Side-chain changes in a minibinder for a DUF4242 domain-containing protein

The target is a DUF4242 domain-containing protein from Bacteroidota.

Target sequence: MKKFIIERELPGAGKLTPSELKSIATKSCEVVDNLEAQYHWIQTFVTDNKLYCVHIAPDRETVLEHARQGGFPADKVSEVRSIMDPTTSA

Starting binder sequence: SGEERRRIDILIAASIERARRALRKGKKKRVRRIMQTFLYYLKTQGYSEREARQIMRRFRKKAREMLGGVEPEYVKIILKFLEEAFEEIILQ

Co-folded model of the target and the binder:
């Protein structure tokens, strides 16, 4: 299983209400249900006009299929190779 | 932190409710994925094995509280998949 960061442009994302966020999250869960693949939505960072999503999946093709079925653009899909933080300096 | 603990407790309850709805539809594969997603979340947030074990105890308690009186068979299925996901994701 691999970790991916998916970037998608979403104009006005930073102004989405809690109700709108709940609707989007519900749809995302439904899309995952329908994939019949090992696909895990971990979290999404919502910025002013862009989403940064963290997913766990076996390959990039599964990520792209999730994006296609969900109707959301996957503008950039990046595989996480390593994680670095201040403890890495030890 | 208190906020971090509250966030985990909300995620626990939400995971149990999603698993309950999946079981009512006969979707056991979905329950397995929900449990895996929970453990992947803990791993991604950097929780240690010890911290994850403490969270697992809270998960089991909450599952019995929410479902144990009405749907005890669902508790068995949920906790079985939760333990399998813990071994697969945290212990490996």
């Amino acid at each position: 299983m691999k970790k991916f960061i998916i970037e998608r442009e979403l104009p006005g994302a930073g102004k989405l209400t809690p109700s709108e966020l709940k609707s989007i999250a519900t749809k995302s869960c439904e899309v995952v249900d329908n994939l019949e693949a090992q696909y895990h939505w971990i979290q999404t960072f919502v910025t002013d006009n862009k989403l940064y999503c963290v997913h766990i999946a076996p390959d990039r093709e599964t990520v792209l299929e999730h994006a296609r079925q969900g109707g959301f653009p996957a503008d950039k899909v990046s595989e996480v190779r390593s994680i670095m933080d201040p403890t890495t300096s030890a | 932190s208190g906020e971090e603990r509250r966030r985990i407790d909300i995620l626990i309850a939400a995971s149990i409710e999603r698993a309950r709805r999946a079981l009512r539809k006969g979707k056991k594969k979905r329950v397995r994925r929900i449990m895996q997603t929970f453990l992947y979340y803990l791993k991604t947030q950097g929780y240690s094995e010890r911290e994850a074990r403490q969270i697992m105890r809270r998960f089991r308690k909450k599952a019995r509280e929410m479902l144990g009186g009405v749907e005890p068979e669902y508790v068995k299925i949920i906790l079985k998949f939760l333990e399998e996901a813990f071994e697969e994701i945290i212990l490996q």

All structures and binding outcomes here are computed predictions, and none has been checked by experiment.

Problem: Determine whether the Q45H variant retains, exceeds, or falls short of the predicted binding of the starting design.

Solution: It roughly retains it. Gln45, on the binder's second helix, hydrogen bonds to target Gln43, and histidine keeps that bond, so either polar side chain seems to serve. Binder Arg33 adds a bond to the backbone of target Leu35 without evident benefit. The template, meaning the best design so far, remains the starting sequence.

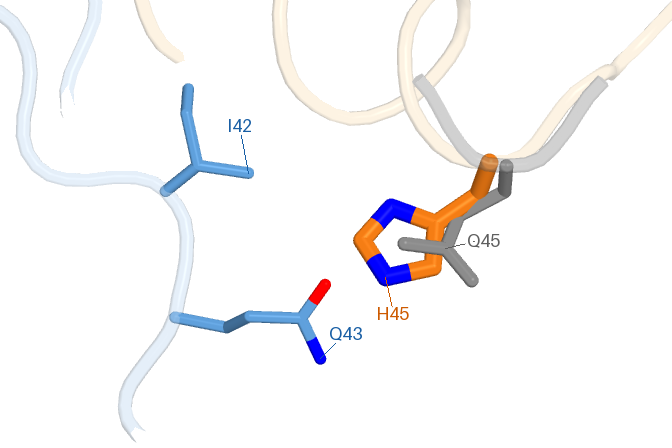
Q45H beside target Ile42 and Gln43, with the old side chain gray, the new one orange and target residues blue. Dashes in these pictures mark polar contacts in a single prediction; some don't hold up in repeat predictions, and the text doesn't count them.

Problem: Is the Y40Q variant predicted to bind less well than the template?

Solution: Yes, less well. Binder Tyr40, also on the second helix, lies against target Met1, His40 and Ile56. The variant cannot be placed reliably, so its contacts are unknown, but a flexible polar amide is probably a poor substitute for a broad ring on this partly hydrophobic patch.

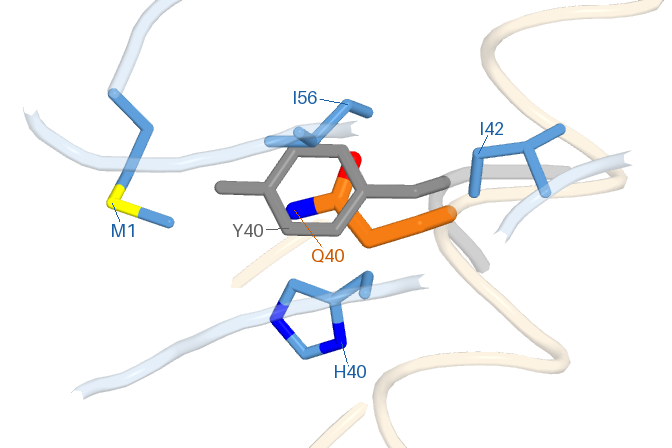
Y40Q with target Met1, His40, Ile42 and Ile56.

Problem: Would T37F likely compromise the binder's hold on the target?

Solution: Yes, the predicted hold is far weaker. Binder Thr37, in the middle of the contacting stretch of helix, both rests against target His40 and hydrogen bonds to it. No trustworthy arrangement emerges with phenylalanine, which lacks the hydroxyl and may be too bulky for the space.

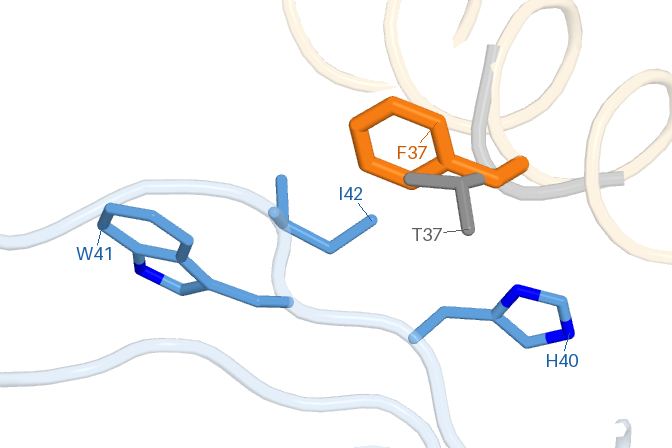
T37F with target His40, Trp41 and Ile42.

Problem: Determine whether T44I retains, exceeds, or falls short of the template's computed binding.

Solution: It retains about the same level. Binder Thr44 touches target Lys3 and Ile42, and isoleucine keeps both while reaching target Ile56. A nonpolar side chain suits those isoleucines, yet the added contact brings no clear advantage, and threonine stays.

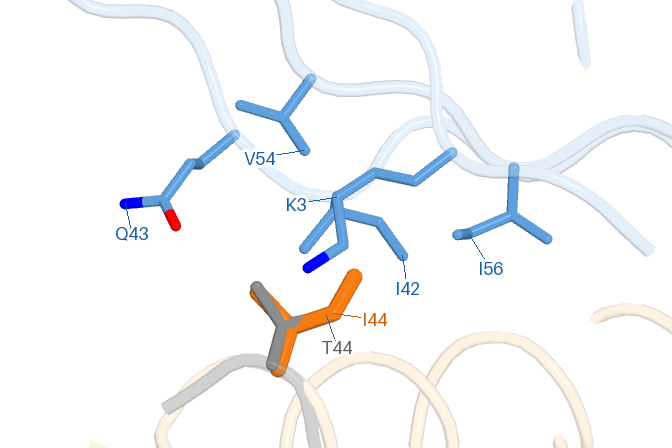
T44I with target Lys3, Ile42 and Ile56.

Problem: Does the R18E variant bind less well than the template in the prediction?

Solution: Yes, less well. Arg18, on the binder's first helix, only grazes target Cys29, and glutamate makes no lasting contact. Binder Arg33 also shifts, meeting target Val32 and trading its bond to the backbone of target Asp33 for a salt bridge. These contacts do not clearly explain the loss, though a negative charge may be unwelcome near that aspartate.

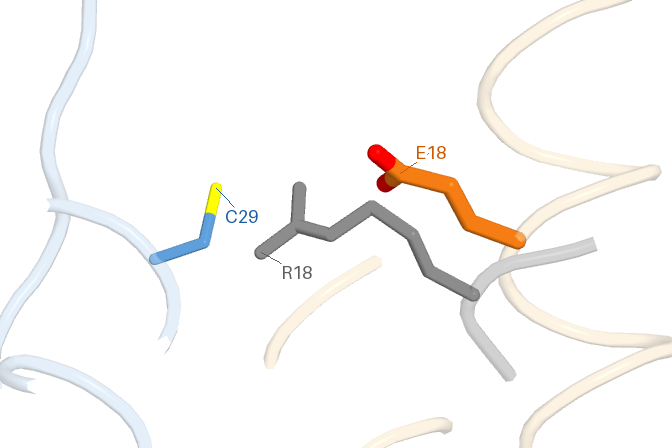
R18E with target Cys29.

Problem: Would R33W be expected to loosen the binder's hold?

Solution: No, the predicted hold tightens greatly. Binder Arg33 offers a hydrogen bond to the backbone of target Asp33. Tryptophan instead spreads across the target loop at Glu36, Ala37 and Gln38 and makes a backbone hydrogen bond with target His40.

Nearby, binder Arg30 gains bonds to the backbone of target Val32 and Leu35, and binder Gln36 bonds to target Gln38, while binder Tyr40 leaves target Met1. The large ring plausibly seats the helix better against the loop. R33W enters the template.

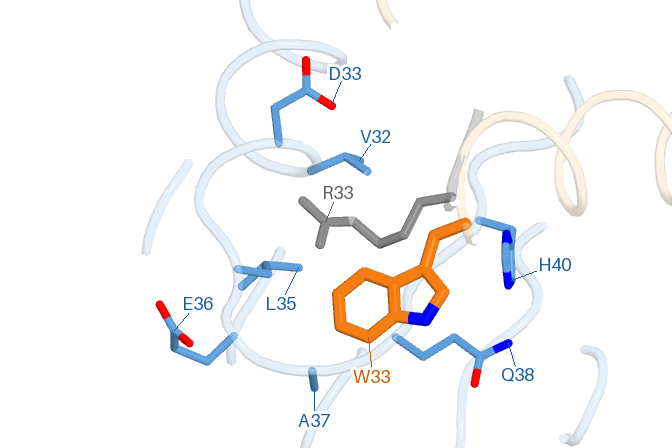
R33W with target Asp33, Glu36, Ala37, Gln38 and His40.

Problem: Determine whether W33N retains, exceeds, or falls short of the predicted binding of this new template.

Solution: It approximately retains it. Asparagine gives up the ring's contact with the loop, but keeps the backbone bond with target His40 and adds a bond to the backbone of target Tyr39. Binder Arg18 and Tyr40 also meet target Cys29 and Met1, respectively. These gains may offset the lost surface in this setting. The template keeps Trp33.

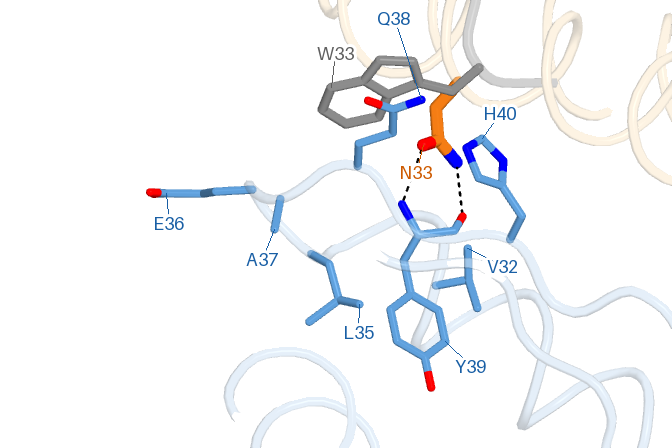
W33N with target Glu36, Ala37, Gln38, Tyr39 and His40.

Problem: Is the W33H variant expected to bind less well than the template?

Solution: Yes, less well. Histidine preserves the backbone bond with target His40 and the contact with target Gln38, but no longer reaches Glu36 or Ala37 in that loop. The smaller ring seems to provide neither tryptophan's coverage nor asparagine's compensating bond.

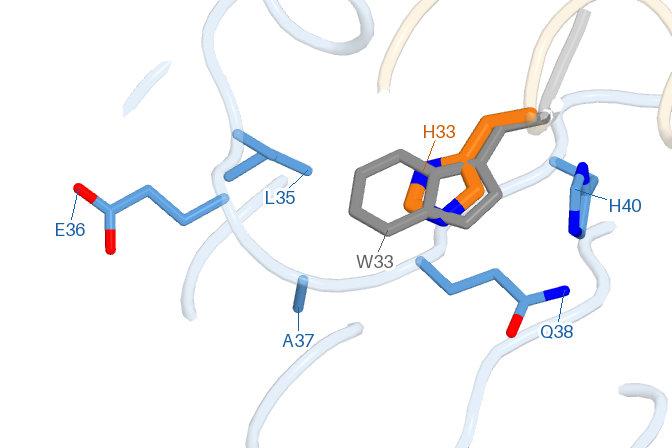
W33H with target Glu36, Ala37, Gln38 and His40.

Problem: Would I34R likely compromise the hold on the target?

Solution: That is unlikely, as the modelled hold tightens. Binder Ile34 has no consistent partner, whereas arginine forms a salt bridge with target Asp33 and a hydrogen bond to the backbone of target Tyr39. Its length and positive charge appear to put an idle position to use.

Binder Arg30 rearranges too, giving up its bond to target Val32 and its close fit against target Asp33 for contact with target Asn34 and a salt bridge with target Glu36. I34R joins R33W in the template.

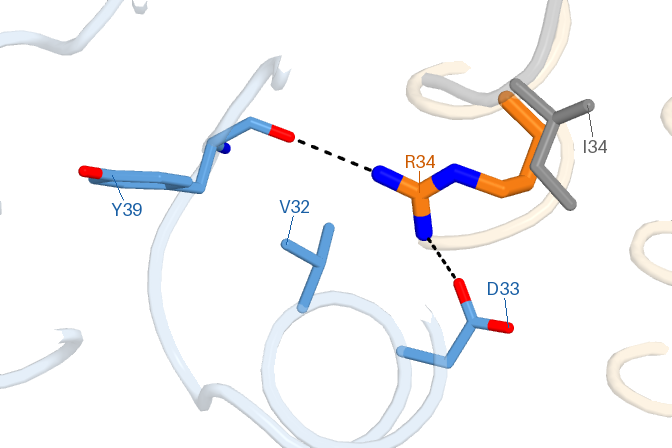
I34R with target Val32, Asp33 and Tyr39.

Problem: Determine whether T37N retains, exceeds, or falls short of the template's modelled binding.

Solution: It falls far short. Like threonine, asparagine touches target His40 and hydrogen bonds to it, so the local contacts do not explain the drop. Farther away, binder Arg30 loses target Asn34 and Glu36 while regaining the backbone of target Val32, and binder Trp33 also loses target Glu36. A differently shaped side chain may disturb how the helix sits.

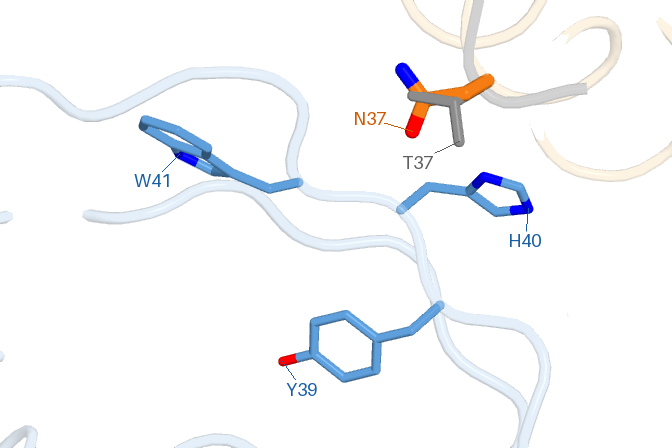
T37N with target Tyr39, His40 and Trp41.

Problem: Is T37L predicted to bind less well than the template?

Solution: Yes, far less well. Leucine still leans on target His40, but its side chain cannot hydrogen bond. Binder Arg30 shifts as in the previous step, and binder Arg34 loses its bond to the backbone of target Tyr39. Together with phenylalanine and asparagine, this suggests that the site favors threonine's compact shape as well as its hydroxyl.

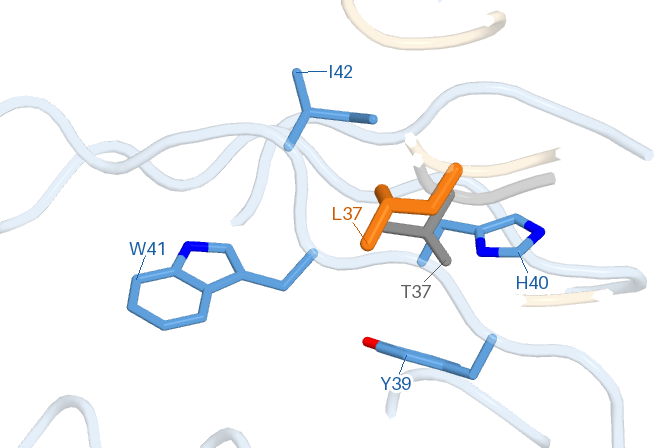
T37L with target Tyr39, His40, Trp41 and Ile42.

Problem: Would W33N likely weaken the hold now that the template carries Arg34?

Solution: Yes, the computed hold is much weaker. Asparagine again exchanges contact with target Glu36, Ala37 and Gln38 for a bond to the backbone of target Tyr39. This time, binder Arg34 loses its own bond to that backbone, and binder Arg30 moves from target Asn34 and Glu36 to target Asp33.

The binder's Asn33 and Arg34 may be competing for the same partner. That would explain why a mutation that is neutral in one template is costly in another.

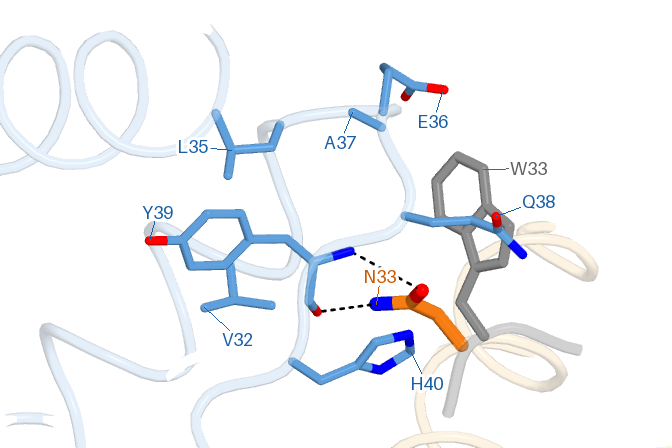
W33N with target Val32 and the stretch from Leu35 to His40.

Problem: Determine whether Y40S retains, exceeds, or falls short of the binding predicted for the template.

Solution: It falls short. Binder Tyr40 covers target His40 and Ile56, while serine only brushes target Ile42 and Ile56. Binder Arg30 also slips off target Asn34. Serine has a hydroxyl as tyrosine does, so the missing ring and its reach are the likelier cause.

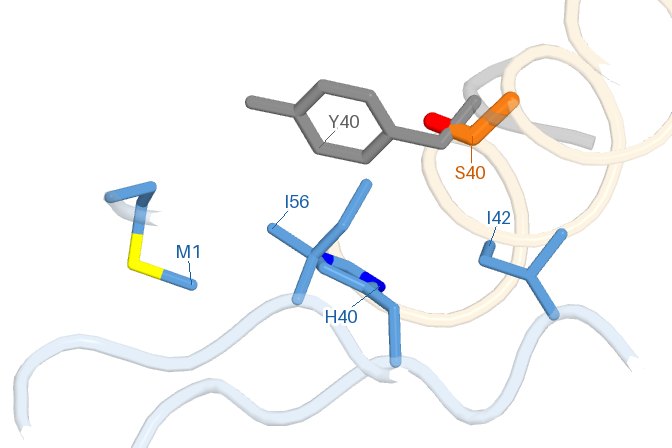
Y40S with target Met1, His40, Ile42 and Ile56.

Problem: Does the Y40D variant bind less well than the template, as modelled?

Solution: Yes, by a wide margin. The ring that meets target His40 and Ile56 is gone, and the variant's placement is too uncertain to assign new contacts. Aspartate probably adds a further penalty by bringing a charge to a partly nonpolar surface, where shedding its water is costly.

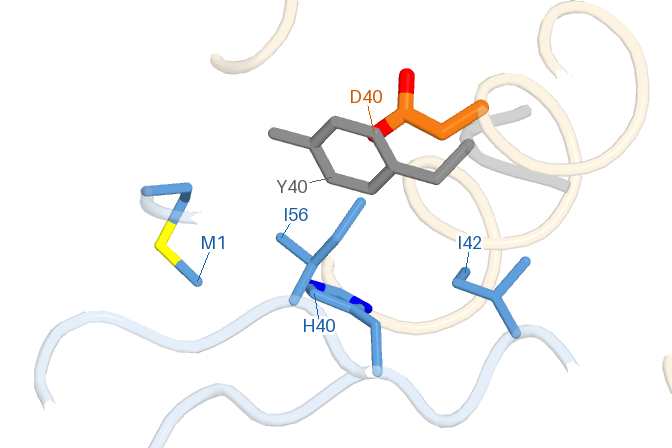
Y40D, overlaid on the template's pose, with target Met1, His40, Ile42 and Ile56.

Problem: Would R30N likely compromise the binder's hold?

Solution: No, the hold is predicted to tighten. Binder Arg30 bonds to the backbone of target Asp33, touches target Asn34 and forms a salt bridge with target Glu36. Asparagine keeps only the backbone bond, and binder Trp33 loses touch with target Glu36.

The contacts alone do not account for the gain. Perhaps a shorter side chain makes the same bond while giving up less freedom of movement. R30N is carried into the template.

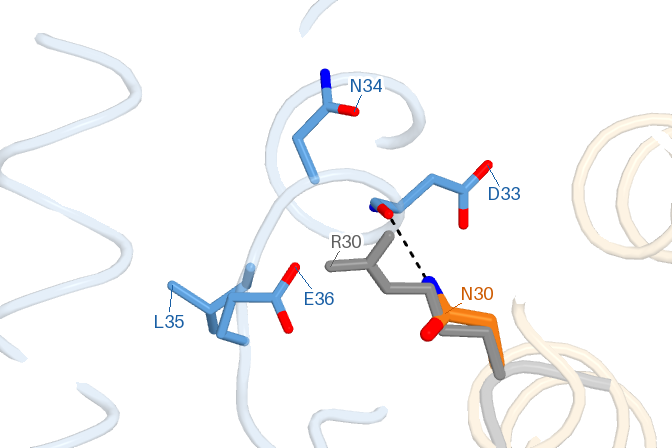
R30N with target Asp33, Asn34, Leu35 and Glu36.

Problem: Determine whether W33T retains, exceeds, or falls short of this template's computed binding.

Solution: It falls far short. Binder Trp33 lies over target Ala37 and Gln38 and has a backbone bond with target His40, whereas threonine merely skims target Val32, Tyr39 and His40. Binder Arg34 switches its backbone partner from target Tyr39 to Cys29.

Binder Lys29 gains a bond to the backbone of target Leu35, and binder Asn30 settles against target Asp33, but these do not make up the difference. Threonine seems too short to cover the loop.

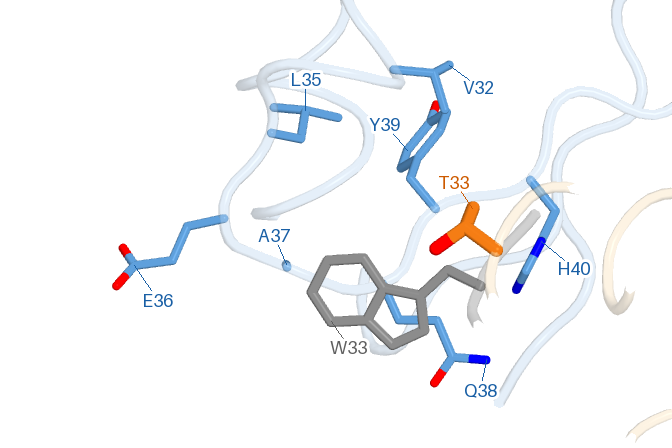
W33T with target Val32, Ala37, Gln38, Tyr39 and His40.

Problem: Is the R34F variant predicted to bind less well than the template?

Solution: Yes, much less well. Phenylalanine reaches target Asp33, but can make neither arginine's salt bridge to it nor the hydrogen bond to the backbone of target Tyr39. This polar site appears to reward charge and hydrogen bonding rather than bulk alone, and the binder keeps Arg34.

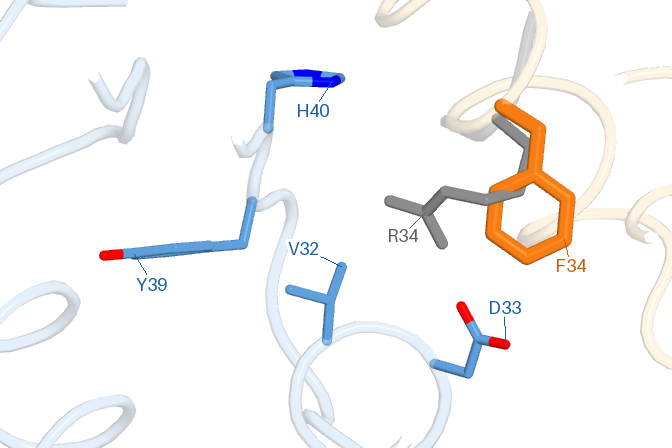
R34F with target Val32, Asp33, Tyr39 and His40.

The best design in the series carries R30N/R33W/I34R. It is predicted to bind far better than the starting design, and its interface is modelled with confidence.

Final binder sequence: SGEERRRIDILIAASIERARRALRKGKKKNVRWRMQTFLYYLKTQGYSEREARQIMRRFRKKAREMLGGVEPEYVKIILKFLEEAFEEIILQ

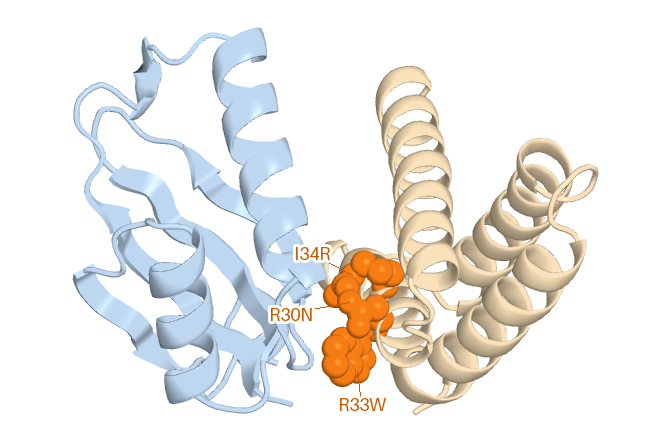
The final complex, with the target pale blue, the binder pale orange and the R30N/R33W/I34R side chains as orange spheres.

The predictions favor a binder whose second helix runs from the target's helix at Asp33, past the adjoining loop, to the strand holding His40 through Gln43. At the Asp33 end, they prefer asparagine to arginine at binder position 30, tryptophan at 33 to cover target Ala37 and Gln38, and arginine at 34 to engage target Asp33 and the backbone of target Tyr39. Binder Arg18, which in the final model touches target Cys29 and also pairs with target Asp33, is favored over glutamate.

Along the strand, the predictions favor a compact threonine at binder position 37, bonded to target His40, and an aromatic tyrosine at 40, over target His40 and Ile56. Binder Gln36 bonds to target Gln38 and binder Tyr41 meets target Ile42, though neither is varied here. The far end is more tolerant, accepting threonine or isoleucine at binder position 44 and glutamine or histidine at 45.

The changes they disfavor in the binder are larger side chains at 37, glutamine, serine or especially aspartate at 40, and phenylalanine at 34. They also disfavor histidine or threonine at 33, and asparagine there once arginine occupies the neighboring position 34.